Student: What is the target, and where does the binder sit?

Tutor: It is a surface-adhesin E family protein from an unclassified Sphingorhabdus, possibly a single domain. A nanobody covers a face of strands and loops with hydrophobic and charged patches.

Student: These are the sequences, each numbered sequentially along its chain.

Target: MRTFLIFLACLPSTSLASSRAPQADWRIVNWSDDVLLYVDHNSIQKSKSLVAYSAKIVFLKDASLSEVISQTEVRCDTRMSRNLKVSGVSKAGRTTAERASRVWRSVEAGTNVEREMQSVCM

Starting nanobody: QVQLVESGGGLVRTGGSLRLSCAASGSSVSYLYMKWYRQAPGLQREWIATITYYGLKFYASSVEGRFTGSRENEETVYLYLNNLEPEDTAVYYCEVRLDDSSRTYWGQGTQVTVSS

Folding the sequences together gives this model.
Amino acid sequence: MRTFLIFLACLPSTSLASSRAPQADWRIVNWSDDVLLYVDHNSIQKSKSLVAYSAKIVFLKDASLSEVISQTEVRCDTRMSRNLKVSGVSKAGRTTAERASRVWRSVEAGTNVEREMQSVCM
Amino acid sequence: QVQLVESGGGLVRTGGSLRLSCAASGSSVSYLYMKWYRQAPGLQREWIATITYYGLKFYASSVEGRFTGSRENEETVYLYLNNLEPEDTAVYYCEVRLDDSSRTYWGQGTQVTVSS
Repeated sequence: MRTFLIFLACLPSTSLASSRAPQADWRIVNWSDDVLLYVDHNSIQKSKSLVAYSAKIVFLKDASLSEVISQTEVRCDTRMSRNLKVSGVSKAGRTTAERASRVWRSVEAGTNVEREMQSVCM
Repeated sequence: QVQLVESGGGLVRTGGSLRLSCAASGSSVSYLYMKWYRQAPGLQREWIATITYYGLKFYASSVEGRFTGSRENEETVYLYLNNLEPEDTAVYYCEVRLDDSSRTYWGQGTQVTVSS
């Protein structure tokens, strides 16, 4: 196994620089008196009509939740969405994360995901 | 118009168990979460559990380890109450929030009474 460590040096490129994660660029796409909805514009990855991104809901007045962040995919041409992973922070500061169901669902008018889709789809 | 119906309350002895259900209907918009609250006589309403449609679950420290929430389907959530104590006596309410950032709805409540 020690010979494997020697082979790790063949691409030393940016080993220090590549360790930095990009900063999020949270931009608001919907709001009310007690919630803010954001999309991270630095997370947007497009492949044809499929768009993957991070979205965040901040709960200003909720008794239990502080925020929820989802890893979301949208098909812009068919108006379908799904969540891949979800993480959340409670008002007490507890953090949890789960894989989402990954089931595709129609994007309905008036929903948070419709506002996200309007932001990330051209 | 969303309608919420809680059910499953009743009278149990200390150490007993109940299953509450919260069923929502009448929305053309998906749900974001369902929550359970309770209110004992003379006390403020207390949040006890949140079940999001994303699968996240959160519990108040007063019930964690004894109460468990689960989602049956897109419209129905259960709350399993175990090792009940007289201090758990309350009206239990559910709240649903729609996935449009603005609308929440409450049920009428279901009474849980724990006798010694």

Tutor: All structures and binding effects here are computed estimates, not measurements. Each round mutates the nanobody's parent sequence, the best design so far.

Student: Are Tyr54→Leu and Asp100→Gly together likely to gain or lose affinity?

Tutor: A large gain is predicted, making this the parent sequence. In CDR2, Leu54 keeps tyrosine's packing on target Asn83 and Val86 but loses Val68. In CDR3, Asp100 only grazed the target, so glycine may remove an unhelpful charge. Either mutation could be responsible.

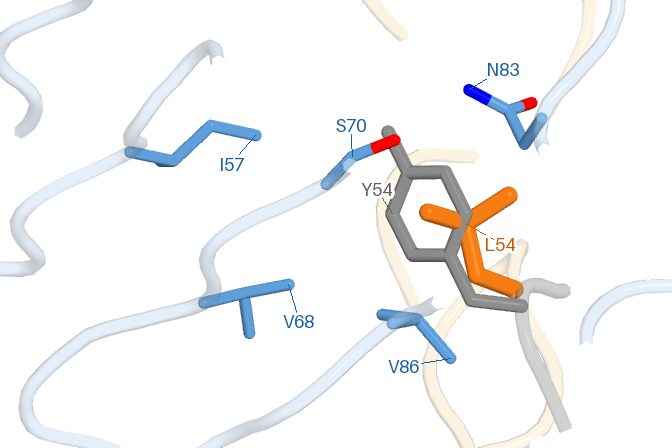
Tyr54→Leu near target Val68, Asn83 and Val86, with the old side chain gray, the new orange and the target blue. The close-ups each come from a single predicted structure, whose polar contacts are dashed; the description keeps to bonds found in a majority of the models.

Student: Would Ser28→Gly with Arg97→Leu bind better or worse?

Tutor: Far worse, by prediction. Ser28 in CDR1 merely brushed target Glu108. Arg97 in CDR3 formed a salt bridge with target Asp34, which leucine cannot replace, plausibly the greater loss.

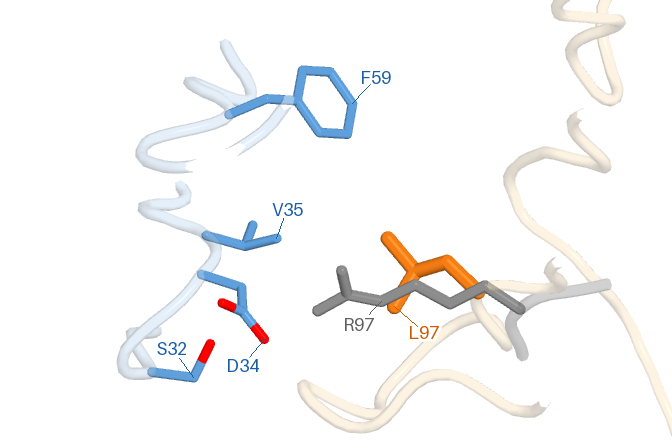
Arg97→Leu near target Asp34, Val35 and Phe59.

Student: True or false: Val29→Leu with Asp99→Glu costs binding.

Tutor: True, in the prediction. Leu29 in CDR1 loses valine's faint contacts. Glu99 in CDR3 still packs on target Thr111 and Asn112 and hydrogen-bonds to the latter's backbone, but misses its side chain. Aspartate's shorter reach may fit better.

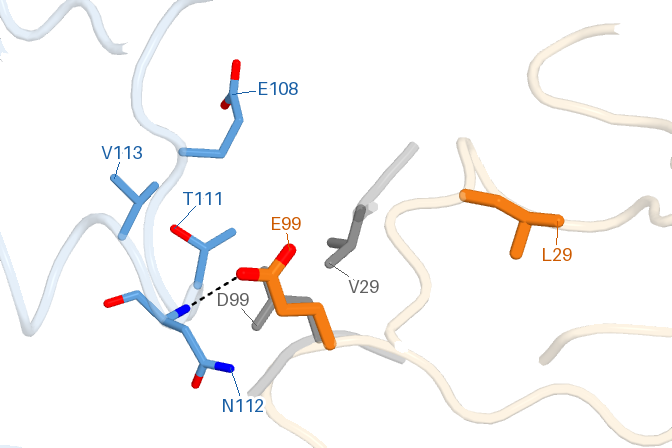
Asp99→Glu and Val29→Leu near target Glu108, Thr111 and Asn112.

Student: Would binding suffer with Leu32→Phe?

Tutor: No, predicted binding improves, and this becomes the parent sequence. Leucine in CDR1 touched target Phe59; the ring also reaches Ile57, probably filling that hydrophobic patch better. Binder Ser30 and Tyr33 gain hydrogen bonds to target Glu108 and Asp62 respectively, though some packing elsewhere goes.

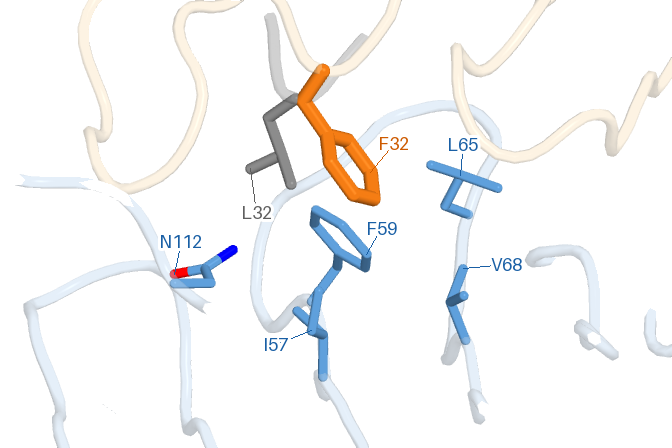
Leu32→Phe near target Ile57 and Phe59.

Student: Does Ser28→Gly alone gain or lose affinity?

Tutor: Probably neither, so the parent sequence stays. Neither residue holds a steady target contact, and binder Ser30 loses its bonds to target Glu108 at no evident cost. That points to Arg97→Leu as the earlier culprit.

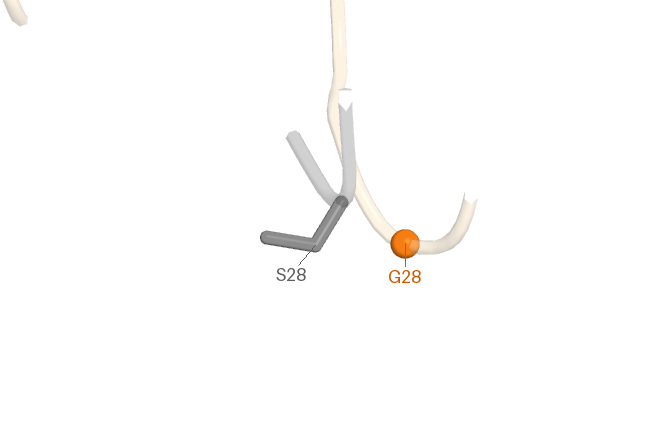
Ser28→Gly, with no target residue close enough to draw.

Student: Should I order Ser30→Arg with Gly100→Tyr over the parent sequence?

Tutor: No, it is expected to bind far worse. Arg30 in CDR1 gives up serine's hydrogen bonds to target Glu108, and Tyr100 loses glycine's backbone bond to target Arg115. Both bulky replacements only skim the surface.

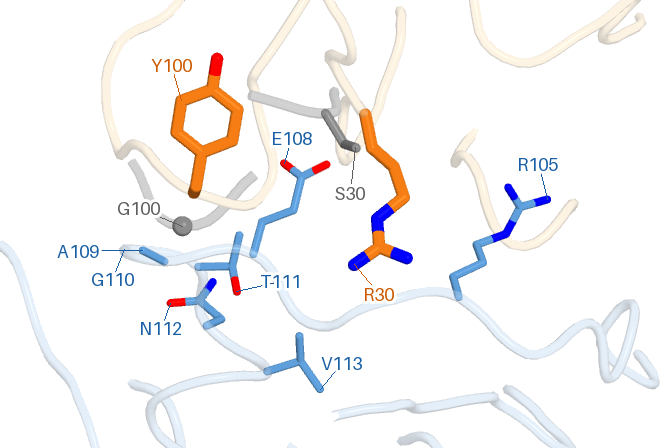
Gly100→Tyr and Ser30→Arg near target Arg105, Glu108, Gly110 and Thr111.

Student: True or false: Leu54→Ile with Ser102→Tyr weakens binding.

Tutor: False; predicted binding improves, and both enter the parent sequence. Ile54 adds target Val68 alongside Val86. Ser102 in CDR3 hardly touched anything, whereas tyrosine lies against target Asn30, Trp31, Ser32, Val35 and Asn112, hydrogen-bonding to both asparagines. Binder Gly100's backbone also bonds to target Asn30. The ring looks important, but this round cannot separate the mutations.

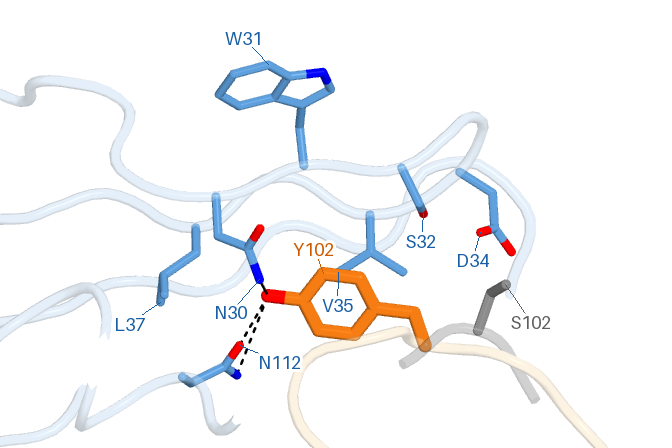
Ser102→Tyr near target Asn30, Trp31, Ser32, Val35 and Asn112.

Student: Would Thr52→Phe hurt binding?

Tutor: Yes, it is predicted to. Threonine in CDR2 grazed target Leu65, and the ring packs on Phe59, Leu65 and Val68. However, binder Tyr33 and Thr50 lose their hydrogen bonds to target Asp62 and Ser64 respectively, suggesting that the bulk displaces useful neighbors.

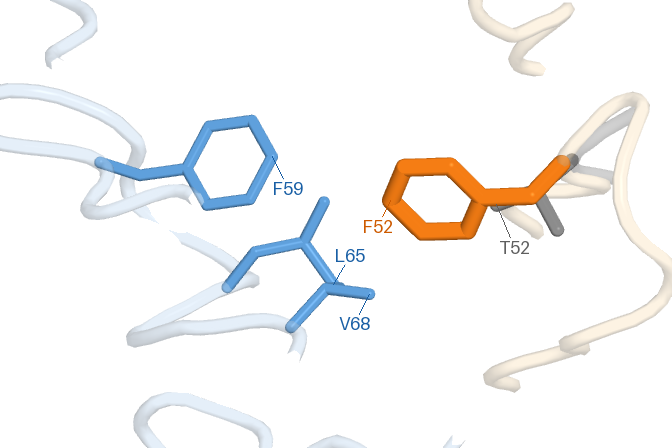
Thr52→Phe near target Phe59, Leu65 and Val68.

Student: Is Arg97→Ile with Asp99→His a likely gain or loss?

Tutor: A large predicted loss, with no reliable placement of the binder, so the new contacts are unknown. Arg97 had bridged target Asp34 and Asp62, and Asp99 had bonded to target Asn112. Removing both polar anchors may be too much.

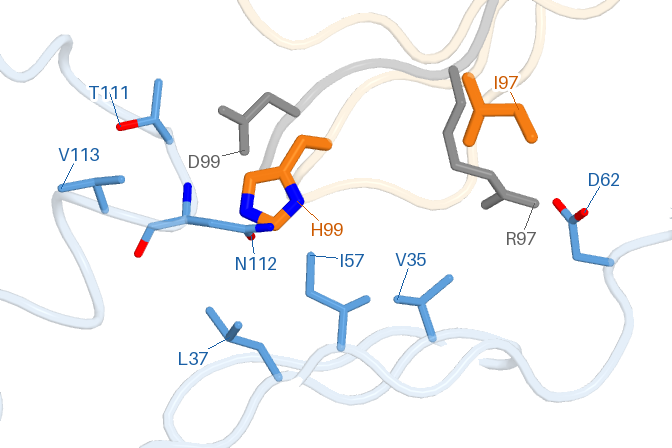
Asp99→His and Arg97→Ile, laid onto the parent sequence's pose, near target Asp62, Thr111 and Asn112.

Student: Is Lys35→Gly with Phe58→Met better or worse?

Tutor: Far worse, as modelled. Glycine in CDR1 forfeits lysine's salt bridge to target Asp62 and hydrogen bond to Ser64. Met58 in CDR2 keeps much of the ring's packing, trading target Gly88 for Val89. I suspect the missing lysine, though neither mutation is isolated.

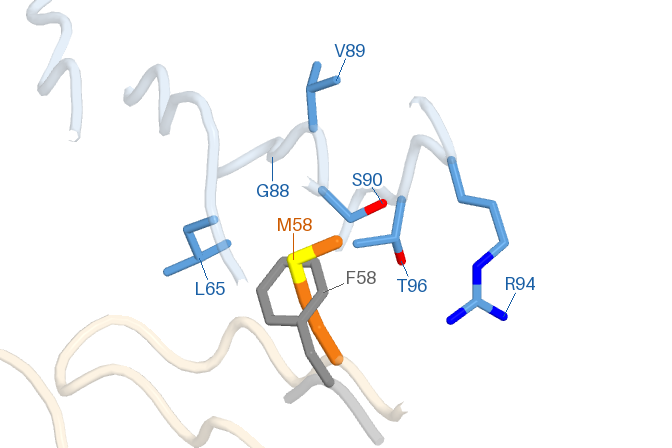
Phe58→Met near target Leu65, Gly88, Val89, Ser90 and Thr96.

Student: True or false: Thr50→Glu sacrifices affinity.

Tutor: True, and the predicted drop is large. Glutamate keeps this CDR2 position's hydrogen bond to target Ser64 but brings negative charge beside target Asp62, probably causing repulsion. Binder Tyr33 also loses its hold on target Asp62 and Leu65.

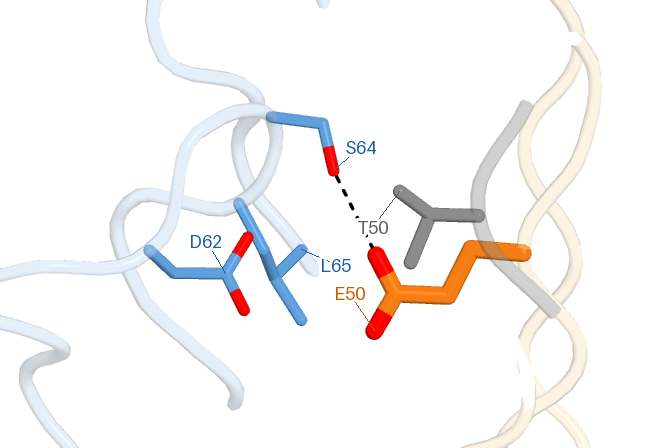
Thr50→Glu near target Asp62, Ser64 and Leu65.

Student: Would binding suffer with Tyr102→Glu?

Tutor: Yes, severely, the prediction says. Glutamate hydrogen-bonds to target Ser32 and the Asp33 backbone, but loses most of the ring's packing and its asparagine bonds. It also sits near the negative charges of target Asp33 and Asp34, which likely repel it.

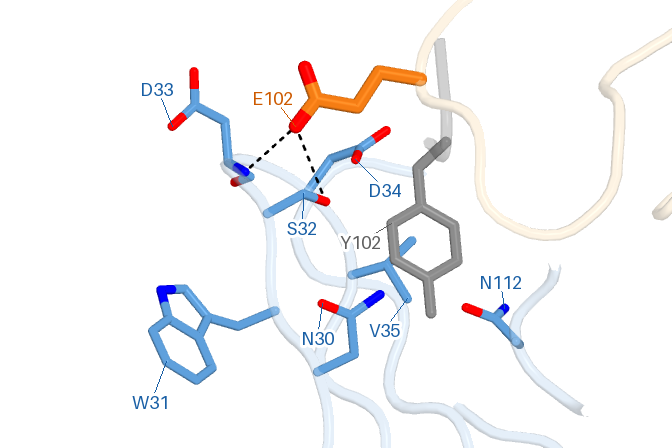
Tyr102→Glu near target Asn30, Ser32, Asp33 and Asp34.

Student: Would Phe32→Met with Gly55→Asp gain or lose affinity?

Tutor: It is expected to lose. Methionine touches target Val35 instead of Ile57 and Phe59, while position 55 in CDR2 stays marginal with either residue. Leaving the hydrophobic patch seems the likelier cause.

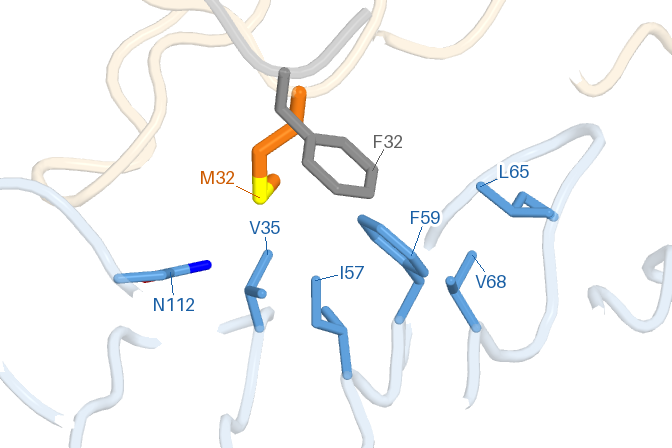
Phe32→Met near target Val35, Ile57 and Phe59.

Student: Is Gly100→Glu a better or worse one to order?

Tutor: Far worse, by prediction, and no trustworthy binding arrangement emerges. Glycine's backbone bonded to target Asn30. Designs with aspartate or tyrosine here also fared worse, so this loop may need glycine's smallness or flexibility.

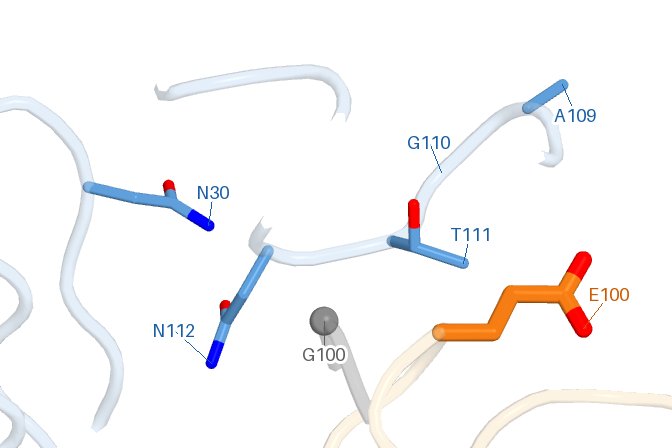
Gly100→Glu near target Asn30, Gly110, Thr111 and Asn112.

Student: True or false: Leu56→Val with Phe58→Trp costs binding.

Tutor: True, with a large computed loss. The shorter Val56 in CDR2 keeps target Val86 and touches Gly88, but loses Val68, Ser87 and Glu98. Trp58 retains the old contacts and adds target Val89, while binder Tyr33 loses its grip. Lost reach or added bulk could be responsible.

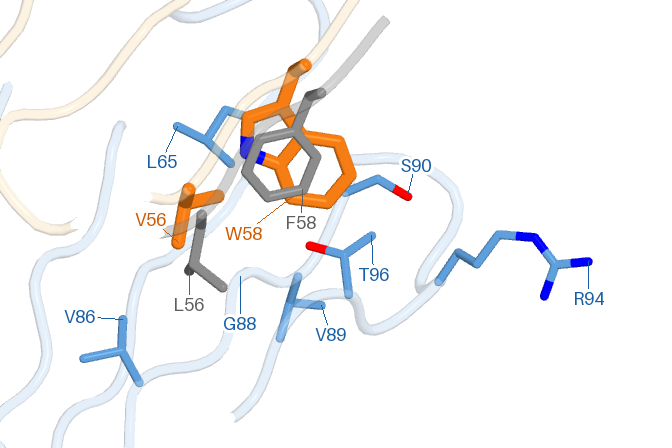
Phe58→Trp and Leu56→Val near target Leu65, Val86, Gly88 and Val89.

Student: Would Lys35→Arg hurt?

Tutor: Yes, predicted binding falls. Arginine keeps both the salt bridge to target Asp62 and the hydrogen bond to Ser64, so the contacts don't explain the drop.

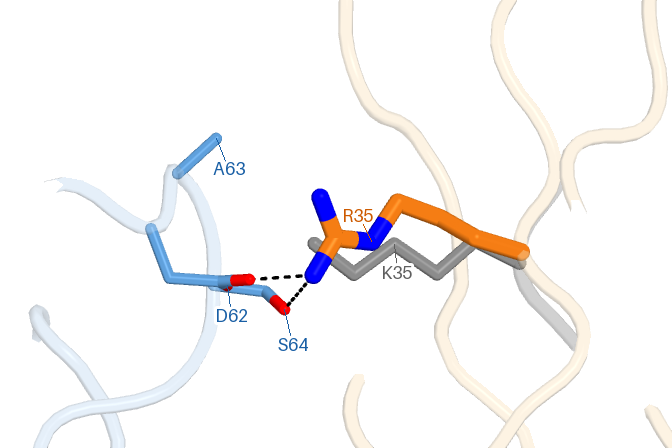
Lys35→Arg near target Asp62, Ala63 and Ser64.

Student: Are Ser30→Leu and Thr50→Phe likely to gain or lose affinity?

Tutor: A large loss is predicted. Leu30 packs on target Glu108, which serine only brushed. Phe50 trades the hydrogen bond to target Ser64 for packing on Leu65, and binder Tyr33 and Asp99 each lose bonding. As with glutamate, a larger residue at 50 may unsettle its neighbors, though Leu30 could contribute.

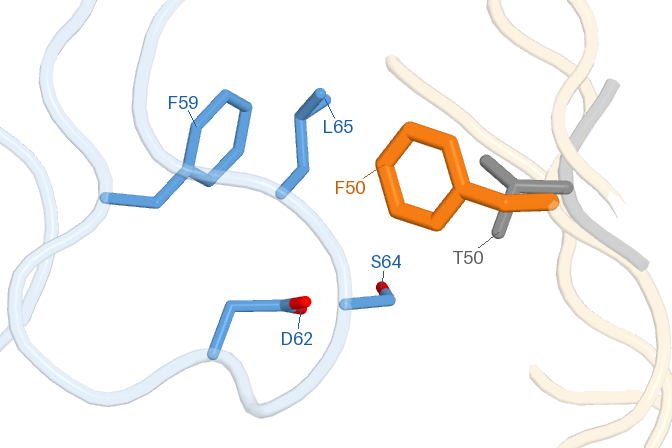
Thr50→Phe near target Asp62, Ser64 and Leu65.

Student: Which design is best overall?

Tutor: The one from round seven, carrying Leu32→Phe, Tyr54→Ile, Asp100→Gly and Ser102→Tyr. Its predicted binding is far better than the start's, with a confidently modelled interface.

Final nanobody: QVQLVESGGGLVRTGGSLRLSCAASGSSVSYFYMKWYRQAPGLQREWIATITYIGLKFYASSVEGRFTGSRENEETVYLYLNNLEPEDTAVYYCEVRLDGSYRTYWGQGTQVTVSS

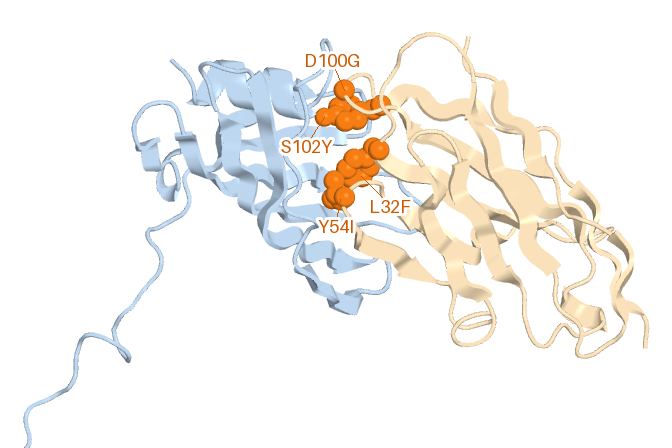
The final complex, with the target pale blue, the binder pale orange and side chains differing from the start as orange spheres.

Student: So what does this target want from a binder?

Tutor: The predictions favor hydrophobic side chains of fitting size: Phe32 on target Ile57 and Phe59, Ile54 and Leu56 on target Val68 and Val86, and Phe58 across target Leu65, Gly88, Ser90 and Thr96. Tyr102 supplies both a ring and hydrogen bonds beside target Asn30 and Asn112.

They also favor positive Lys35 and Arg97 facing target Asp62 and Asp34, Tyr33 and Thr50 bonding to target Asp62 and Ser64, Asp99 at target Asn112, and glycine at 100. In the binder's framework, Trp47 packs on target Ala63 and Ser64 and Glu64 pairs with target Arg94, though neither was varied.

They disfavor negative charge at binder positions 50, 100 and 102, bulk at 50, 52 and 100, and even arginine for Lys35. Extra packing seems a poor trade when it breaks neighboring hydrogen bonds.